Designing a minibinder against RraB

The starting design is a 74-residue minibinder directed at the ribonuclease E inhibitor RraB from Duganella. All structures here are predictions, and every change in binding is computed from them rather than measured.

Target sequence: MFSNMRKNAPWKVDGPLLWGYFFDGQDRKKLEQLAAELNGKGYGTVGINAQQDKLVLHVEKVETHTPASLDDRDQEFYAVAERYGVFYDGMDVGPAVAPAK

Starting binder sequence: RIRFYDFHYRSRRSRITRRLPVPADIFPPDAPVGSTVPLTFDGEEFIVTLDEDGYPVLTMPATGRFIYPNRRPR

Structure prediction before any mutation:
Amino acid sequence: MFSNMRKNAPWKVDGPLLWGYFFDGQDRKKLEQLAAELNGKGYGTVGINAQQDKLVLHVEKVETHTPASLDDRDQEFYAVAERYGVFYDGMDVGPAVAPAK
Amino acid sequence: RIRFYDFHYRSRRSRITRRLPVPADIFPPDAPVGSTVPLTFDGEEFIVTLDEDGYPVLTMPATGRFIYPNRRPR
Repeated sequence: MFSNMRKNAPWKVDGPLLWGYFFDGQDRKKLEQLAAELNGKGYGTVGINAQQDKLVLHVEKVETHTPASLDDRDQEFYAVAERYGVFYDGMDVGPAVAPAK
Repeated sequence: RIRFYDFHYRSRRSRITRRLPVPADIFPPDAPVGSTVPLTFDGEEFIVTLDEDGYPVLTMPATGRFIYPNRRPR
């Protein structure tokens, strides 16, 4: 992951970036509850969208990760997804967008 | 049976989250790290790259975003 980004990304990997995280599930209420918990931890909700026979929650946060801290985040999100009966199912990363006021 | 990696990204055209499945065998088993394959999906251009951890990774050149699959396959 990080070696690929350091080699190929046109942005700095070690600084603040906009990280996106994706969860899927069958129950909109469970995804909404998860989104509310994550909002309390500083994650913004991009949306909950239908995908075939499931819903996908997309949250995002500007943060800095190392390989170790991202691994810790993955474990945290696998655990929180289990608590809500949903799946942690991907991430993306790119340049931080300047905060709109 | 064919296994897939699921990728999720925010579509520029629709502005919603889209699902992009990539076959797990898109690269041959002995492909070198850094191998690439172009991919067009829903009118958007992506590059699939074989990551150092053995996973396919999408880049979306129009936004500069790197998109990673769930690292625990279904």

The binder's sixth strand runs along a target strand, with binder Phe66 and Tyr68 pairing backbone to backbone with target Val93 and Met91. Binder His8 and Thr17, on the first and second strands, rest against the target's sheet at Phe22 and Val56. The binder loop around Glu52 meets the target's N-terminus, and the binder's arginine-rich tail reaches target Asp24, Asp74 and Asp89. This design is the first incumbent, the best so far, and each candidate is made from and compared with the current incumbent.

1. The mutation p.Glu52Lys reverses the charge of a loop residue that touches target Met1 and Ser3, hydrogen bonding to the Ser3 side chain and the backbone of Met1, Ser3 and Asn4. Computed binding is about the same, so the incumbent stays. Lysine keeps only contact with Ser3, suggesting that those hydrogen bonds add little overall.

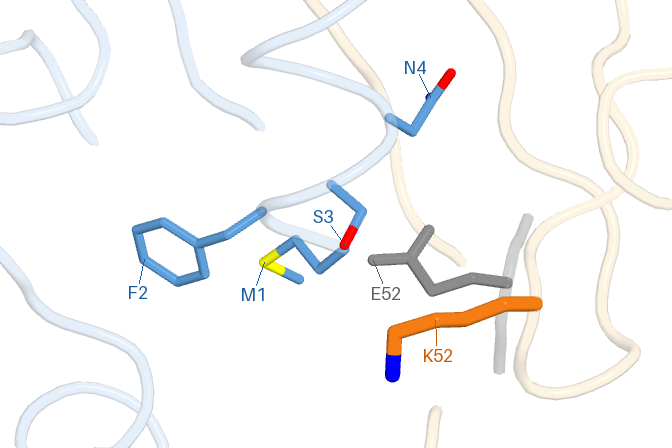
The site of p.Glu52Lys, with the old side chain gray, the new one orange, and target Met1, Phe2, Ser3 and Asn4 blue. Here and below, any dashes link polar atoms that lie close in one sampled model; the text counts only contacts that most of the models share.

2. In the tail, p.Arg72Pro replaces an arginine lying against target Tyr78. Predicted binding hardly moves, and the mutation is set aside. Proline only grazes Tyr78, but the backbone of binder Arg71 gains a hydrogen bond to it, which may offset the loss.

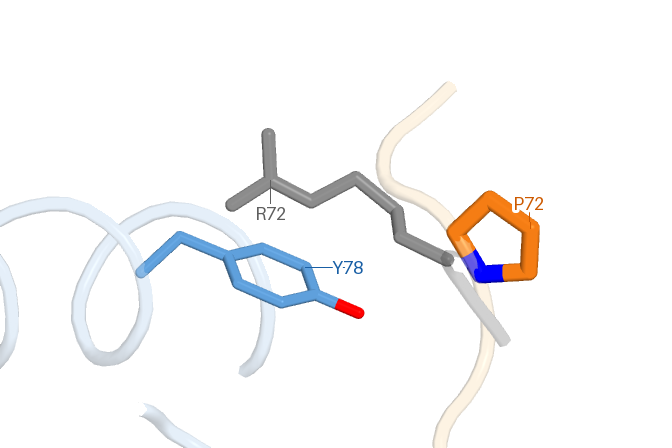
Binder p.Arg72Pro beside target Tyr78.

3. The candidate p.His8Arg alters a first-strand residue that contacts target Phe22, Val56 and Asp89 and hydrogen bonds to Asp89. It is expected to be neutral and is not kept. Arginine retains Phe22, forms salt bridges with target Asp24 and Asp89 and hydrogen bonds to target Gln51, but leaves Val56. The polar gains may merely balance the lost nonpolar contact.

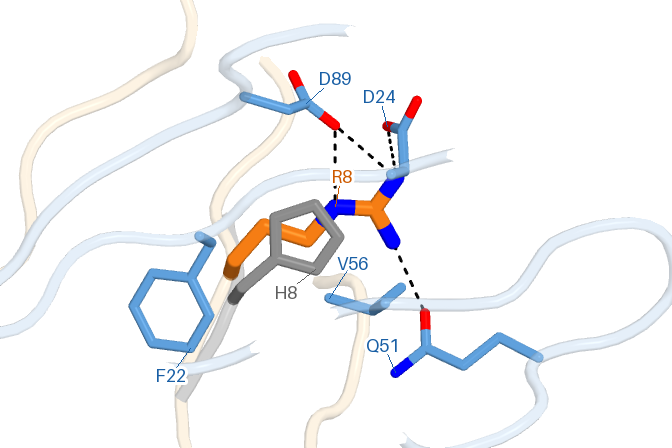
Binder p.His8Arg among target Phe22, Asp24, Gln51, Val56 and Asp89.

4. On the fifth strand, p.Val57Ser changes a valine that just brushes target Asn4. Computed binding stays level, leaving the incumbent in place. Serine hydrogen bonds to Asn4 while binder Glu52 loosens its hold on target Met1 and Ser3, so one peripheral interaction seems to be traded for another.

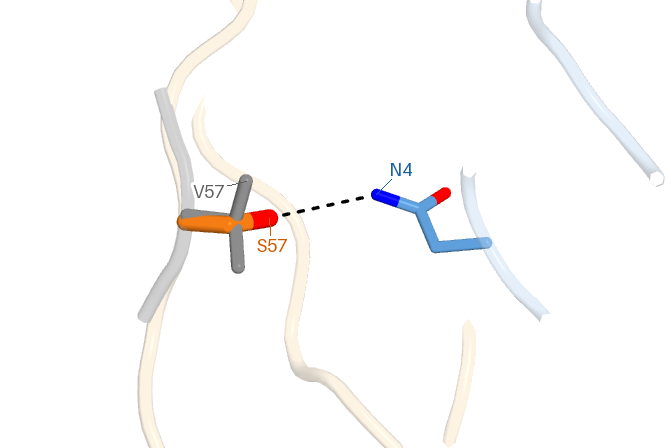
Binder p.Val57Ser next to target Asn4.

5. With p.Thr63Glu, a charge enters a loop position in only faint contact with target Pro95. The prediction is essentially unchanged, and threonine stays. Glutamate is equally remote from Pro95, so it probably has little to interact with.

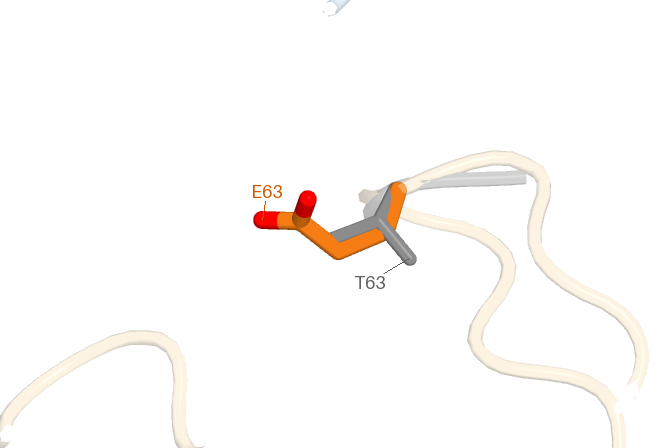
Binder p.Thr63Glu, with no target residue near enough to draw.

6. The mutation p.Glu52Val puts a nonpolar branch in place of the glutamate that hydrogen bonds to the target's N-terminus. It is expected neither to help nor to hurt, and is dropped. Valine makes none of those bonds and scarcely reaches target Met1. Exposed hydrogen bonds compete with water, which may be why losing them costs so little.

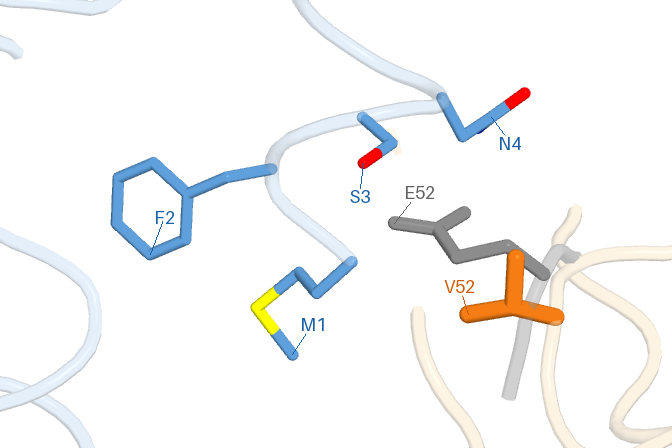
Binder p.Glu52Val with target Met1, Phe2, Ser3 and Asn4.

7. At the same position, p.Glu52Gln removes the charge but preserves the shape of the side chain that meets target Met1, Ser3 and Asn4. Computed binding holds steady, as does the incumbent. Glutamine has only a glancing contact with Ser3. With lysine, valine and glutamine all tolerated, this side chain appears to carry little of the interface.

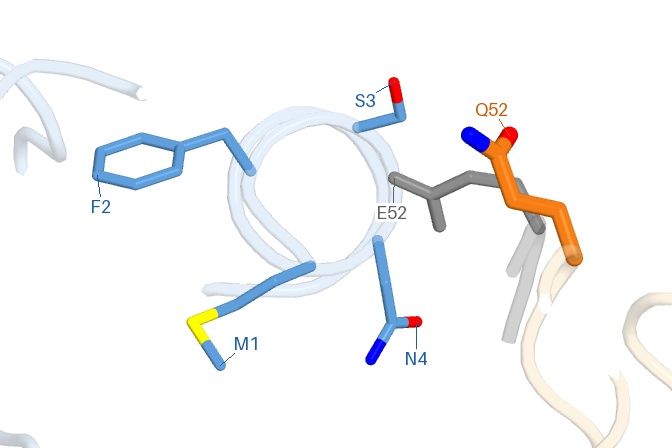
Binder p.Glu52Gln near target Met1 through Asn4.

8. On the second strand, p.Thr17Val swaps a hydroxyl for a methyl group. The threonine sits against target Phe22 and Val56, with a side-chain hydrogen bond to target Asn49 and backbone ones to Asn49 and Gln51. Computed binding goes up, and this candidate becomes the incumbent. Valine gives up the side-chain bond, keeps Phe22 and Val56 and adds target His58, which binder Arg10 now also touches. A fully nonpolar side chain probably suits this largely hydrophobic patch better.

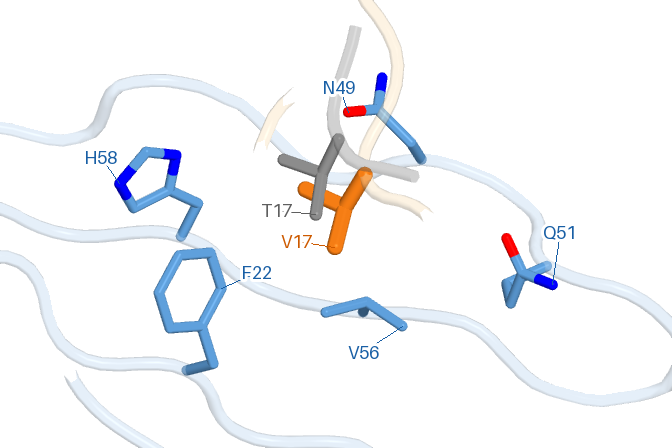
Binder p.Thr17Val facing target Phe22, Asn49, Gln51, Val56 and His58.

9. The candidate p.Arg10Phe replaces a first-strand arginine that lies across target Val46 and His58 and hydrogen bonds to His58. The mutation is expected to hurt and is discarded. Phenylalanine touches both residues but cannot make the hydrogen bond, and binder Asn70 loses one to target Asp89. The arginine's polar tip seems to matter here.

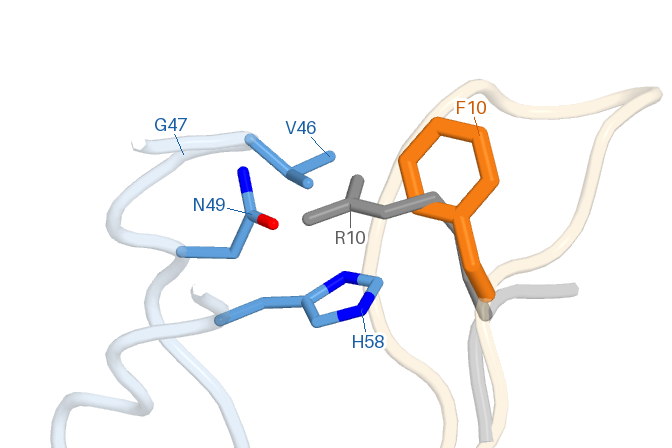
Binder p.Arg10Phe with target Val46, Gly47, Asn49 and His58.

10. On the sixth strand, p.Arg65Leu changes an arginine that stretches along target Asp92, Val93 and Gly94, forming a salt bridge with Asp92 and a hydrogen bond to the backbone of target Leu18. Computed binding goes down, so arginine stays. Leucine still contacts Asp92 and Val93, but both polar links are gone, which is the likely cost. Binder Arg10 takes over the bridge to Asp92, abandoning target Val46 and His58.

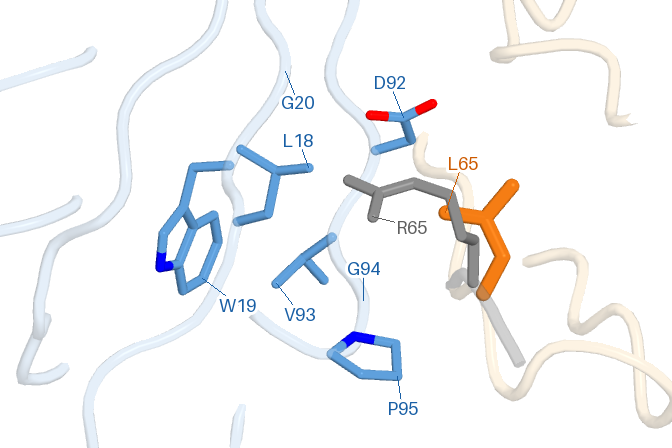
Binder p.Arg65Leu beside target Leu18 through Gly20 and Asp92 through Pro95.

11. Next door, p.Phe66Val replaces a ring nestled among target Met5, Asn8, Ala9 and Trp11. Predicted binding falls, and the incumbent stands. Valine preserves the backbone pairing with target Val93, but its side chain reaches only Trp11. It is probably too small to fill the space beside the target's N-terminal helix.

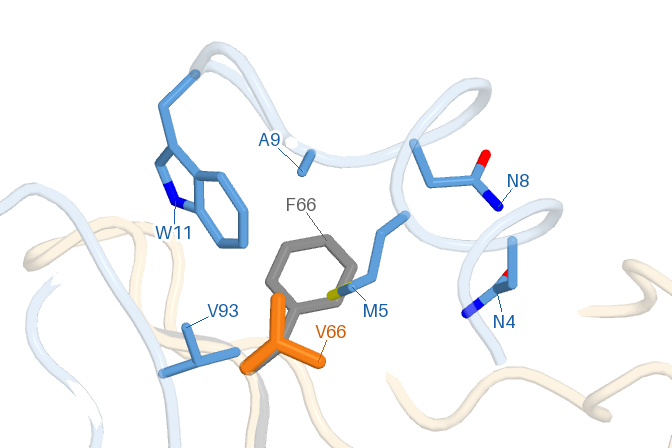
Binder p.Phe66Val among target Asn4, Met5, Asn8, Ala9, Trp11 and Val93.

12. The mutation p.His8Tyr enlarges a ring that touches target Phe22, Val56 and Asp89 and, in this incumbent, hydrogen bonds to target Lys54 and the Asp89 backbone. It is expected to help, and joins Val17 in a new incumbent. Tyrosine still touches Phe22, Val56 and Asp89, and exchanges the old hydrogen bonds for one to target Asp24. Unlike arginine, it reaches Asp24 without leaving Val56, which may explain its advantage.

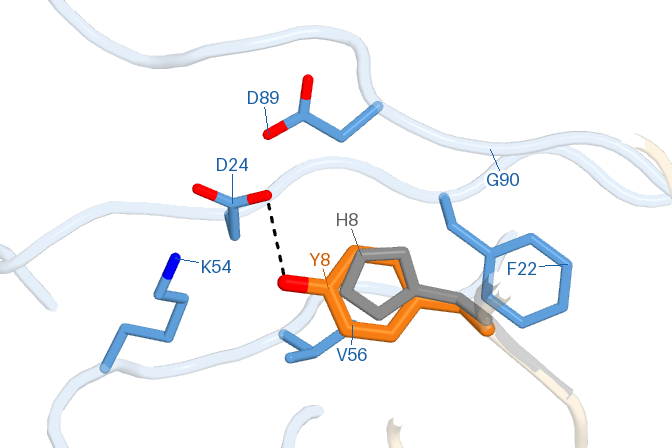
Binder p.His8Tyr with target Phe22, Asp24, Lys54, Val56 and Asp89.

13. At the start of the tail, p.Pro69Asn replaces a proline that skims target Asp89. Computed binding shows no clear change, and proline is retained. Asparagine remains on the fringe of target Asp89 and Gly90, apparently without a partner for its amide.

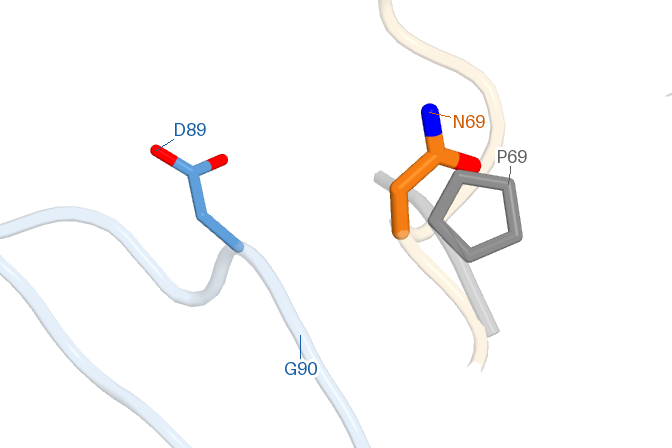
Binder p.Pro69Asn near target Asp89 and Gly90.

14. The candidate p.Tyr8Ile substitutes a branched aliphatic residue for the ring that spans target Phe22, Asp24, Val56 and Asp89. Computed binding goes down, and tyrosine remains. Isoleucine contacts only Phe22, while binder Val17 loses Phe22 and both it and binder Ile16 lose contact with target Asn49. Hydrophobicity alone seems insufficient: histidine, arginine and tyrosine all offer more reach and a polar group.

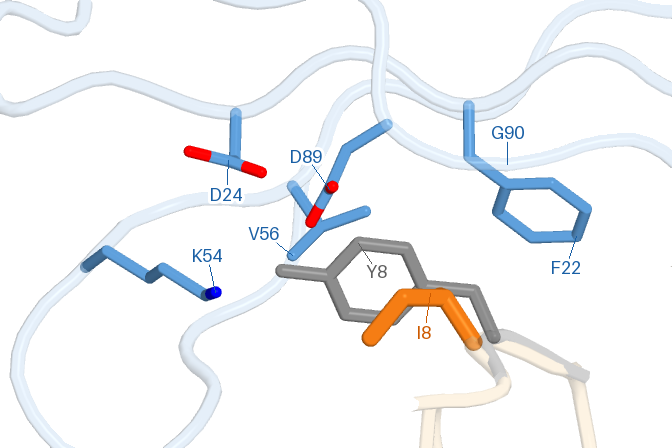
Binder p.Tyr8Ile with target Phe22, Asp24, Lys54, Val56 and Asp89.

15. In the tail, p.Arg71Ser shortens a residue that forms a salt bridge with target Asp74. Computed binding goes up by a large margin, and the candidate takes over as incumbent. Serine hydrogen bonds to target Asp89, both through its side chain and backbone to backbone. Binder Arg72 leaves target Tyr78 to take up the Asp74 bridge and touch target Met1. Binder Arg74 loses its bridge to target Asp24 but also escapes the like charge of target Lys54. The gain plausibly comes from this whole rearrangement, which extends the backbone pairing while keeping Asp74 engaged.

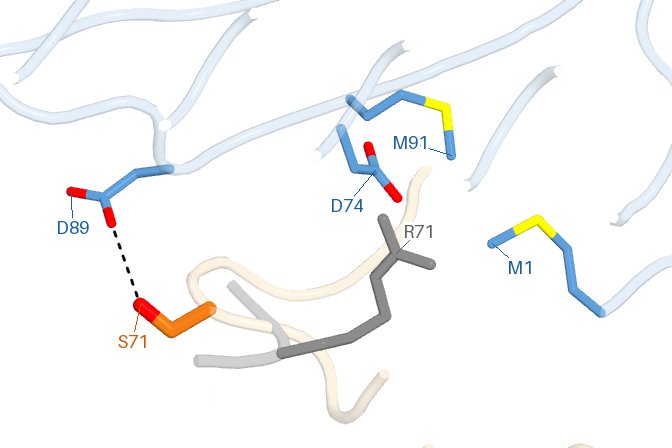
Binder p.Arg71Ser with target Met1, Asp74, Asp89 and Met91.

16. The mutation p.Val17Asp places a carboxylate where valine contacts target Phe22, Val56 and His58 and makes a backbone hydrogen bond to target Asn49. It is expected to hurt and is not carried forward. Aspartate gains a hydrogen bond to His58 and a backbone one to target Gln51, but loses Val56, and binder Arg10 no longer rests on His58. Partly burying a charge against this patch probably costs more than the new bonds return.

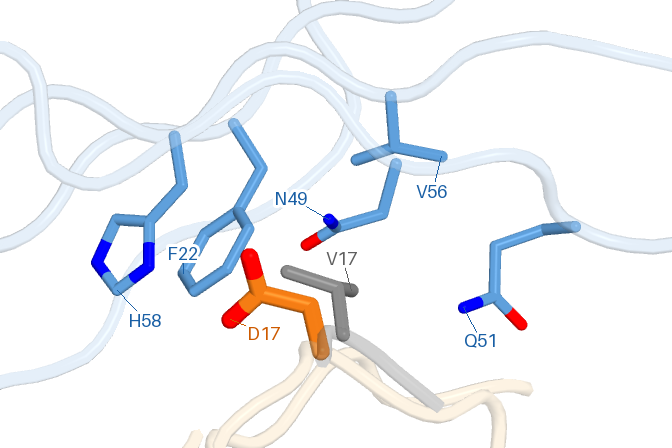
Binder p.Val17Asp facing target Phe22, Asn49, Gln51, Val56 and His58.

The best design overall is candidate 15, p.His8Tyr/p.Thr17Val/p.Arg71Ser. Its computed binding is far better than that of the starting design, and its interface is predicted with confidence.

Final binder sequence: RIRFYDFYYRSRRSRIVRRLPVPADIFPPDAPVGSTVPLTFDGEEFIVTLDEDGYPVLTMPATGRFIYPNSRPR

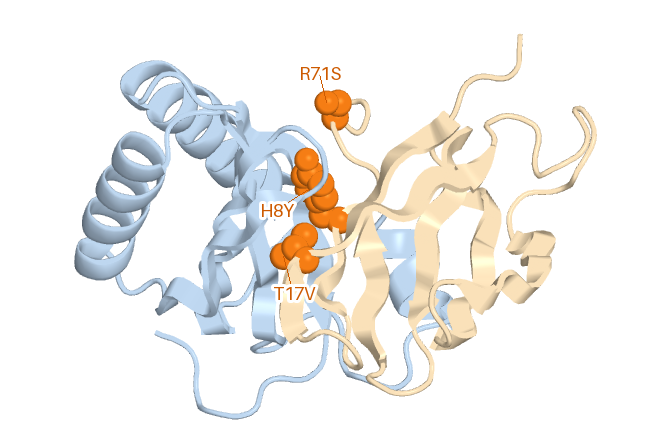
The final complex, with the target pale blue, the binder pale orange, and the mutated side chains Tyr8, Val17 and Ser71 as orange spheres.

For this target, the predictions favor a binder that pairs its backbone with target Asp89, Met91 and Val93, here through binder Ser71, Tyr68 and Phe66. Along that stretch they favor a large aromatic at binder position 66, an arginine at 65 for target Asp92, and a small hydrogen-bonding residue at 71, with binder Arg72 serving target Asp74. Over target Phe22 and Val56, they favor a compact nonpolar residue at binder position 17 and, at 8, a ring whose polar tip reaches target Asp24. Beside these, binder Arg10 supplies a hydrogen bond to target His58.

The predictions argue against an acidic residue at binder position 17, shorter aliphatic residues at 8 or 66, and nonpolar replacements for the arginines at 10 and 65. The mutations tried at binder positions 52, 57, 63 and 69 make little computed difference, so gaining or losing a contact at the periphery is a poor guide to predicted binding.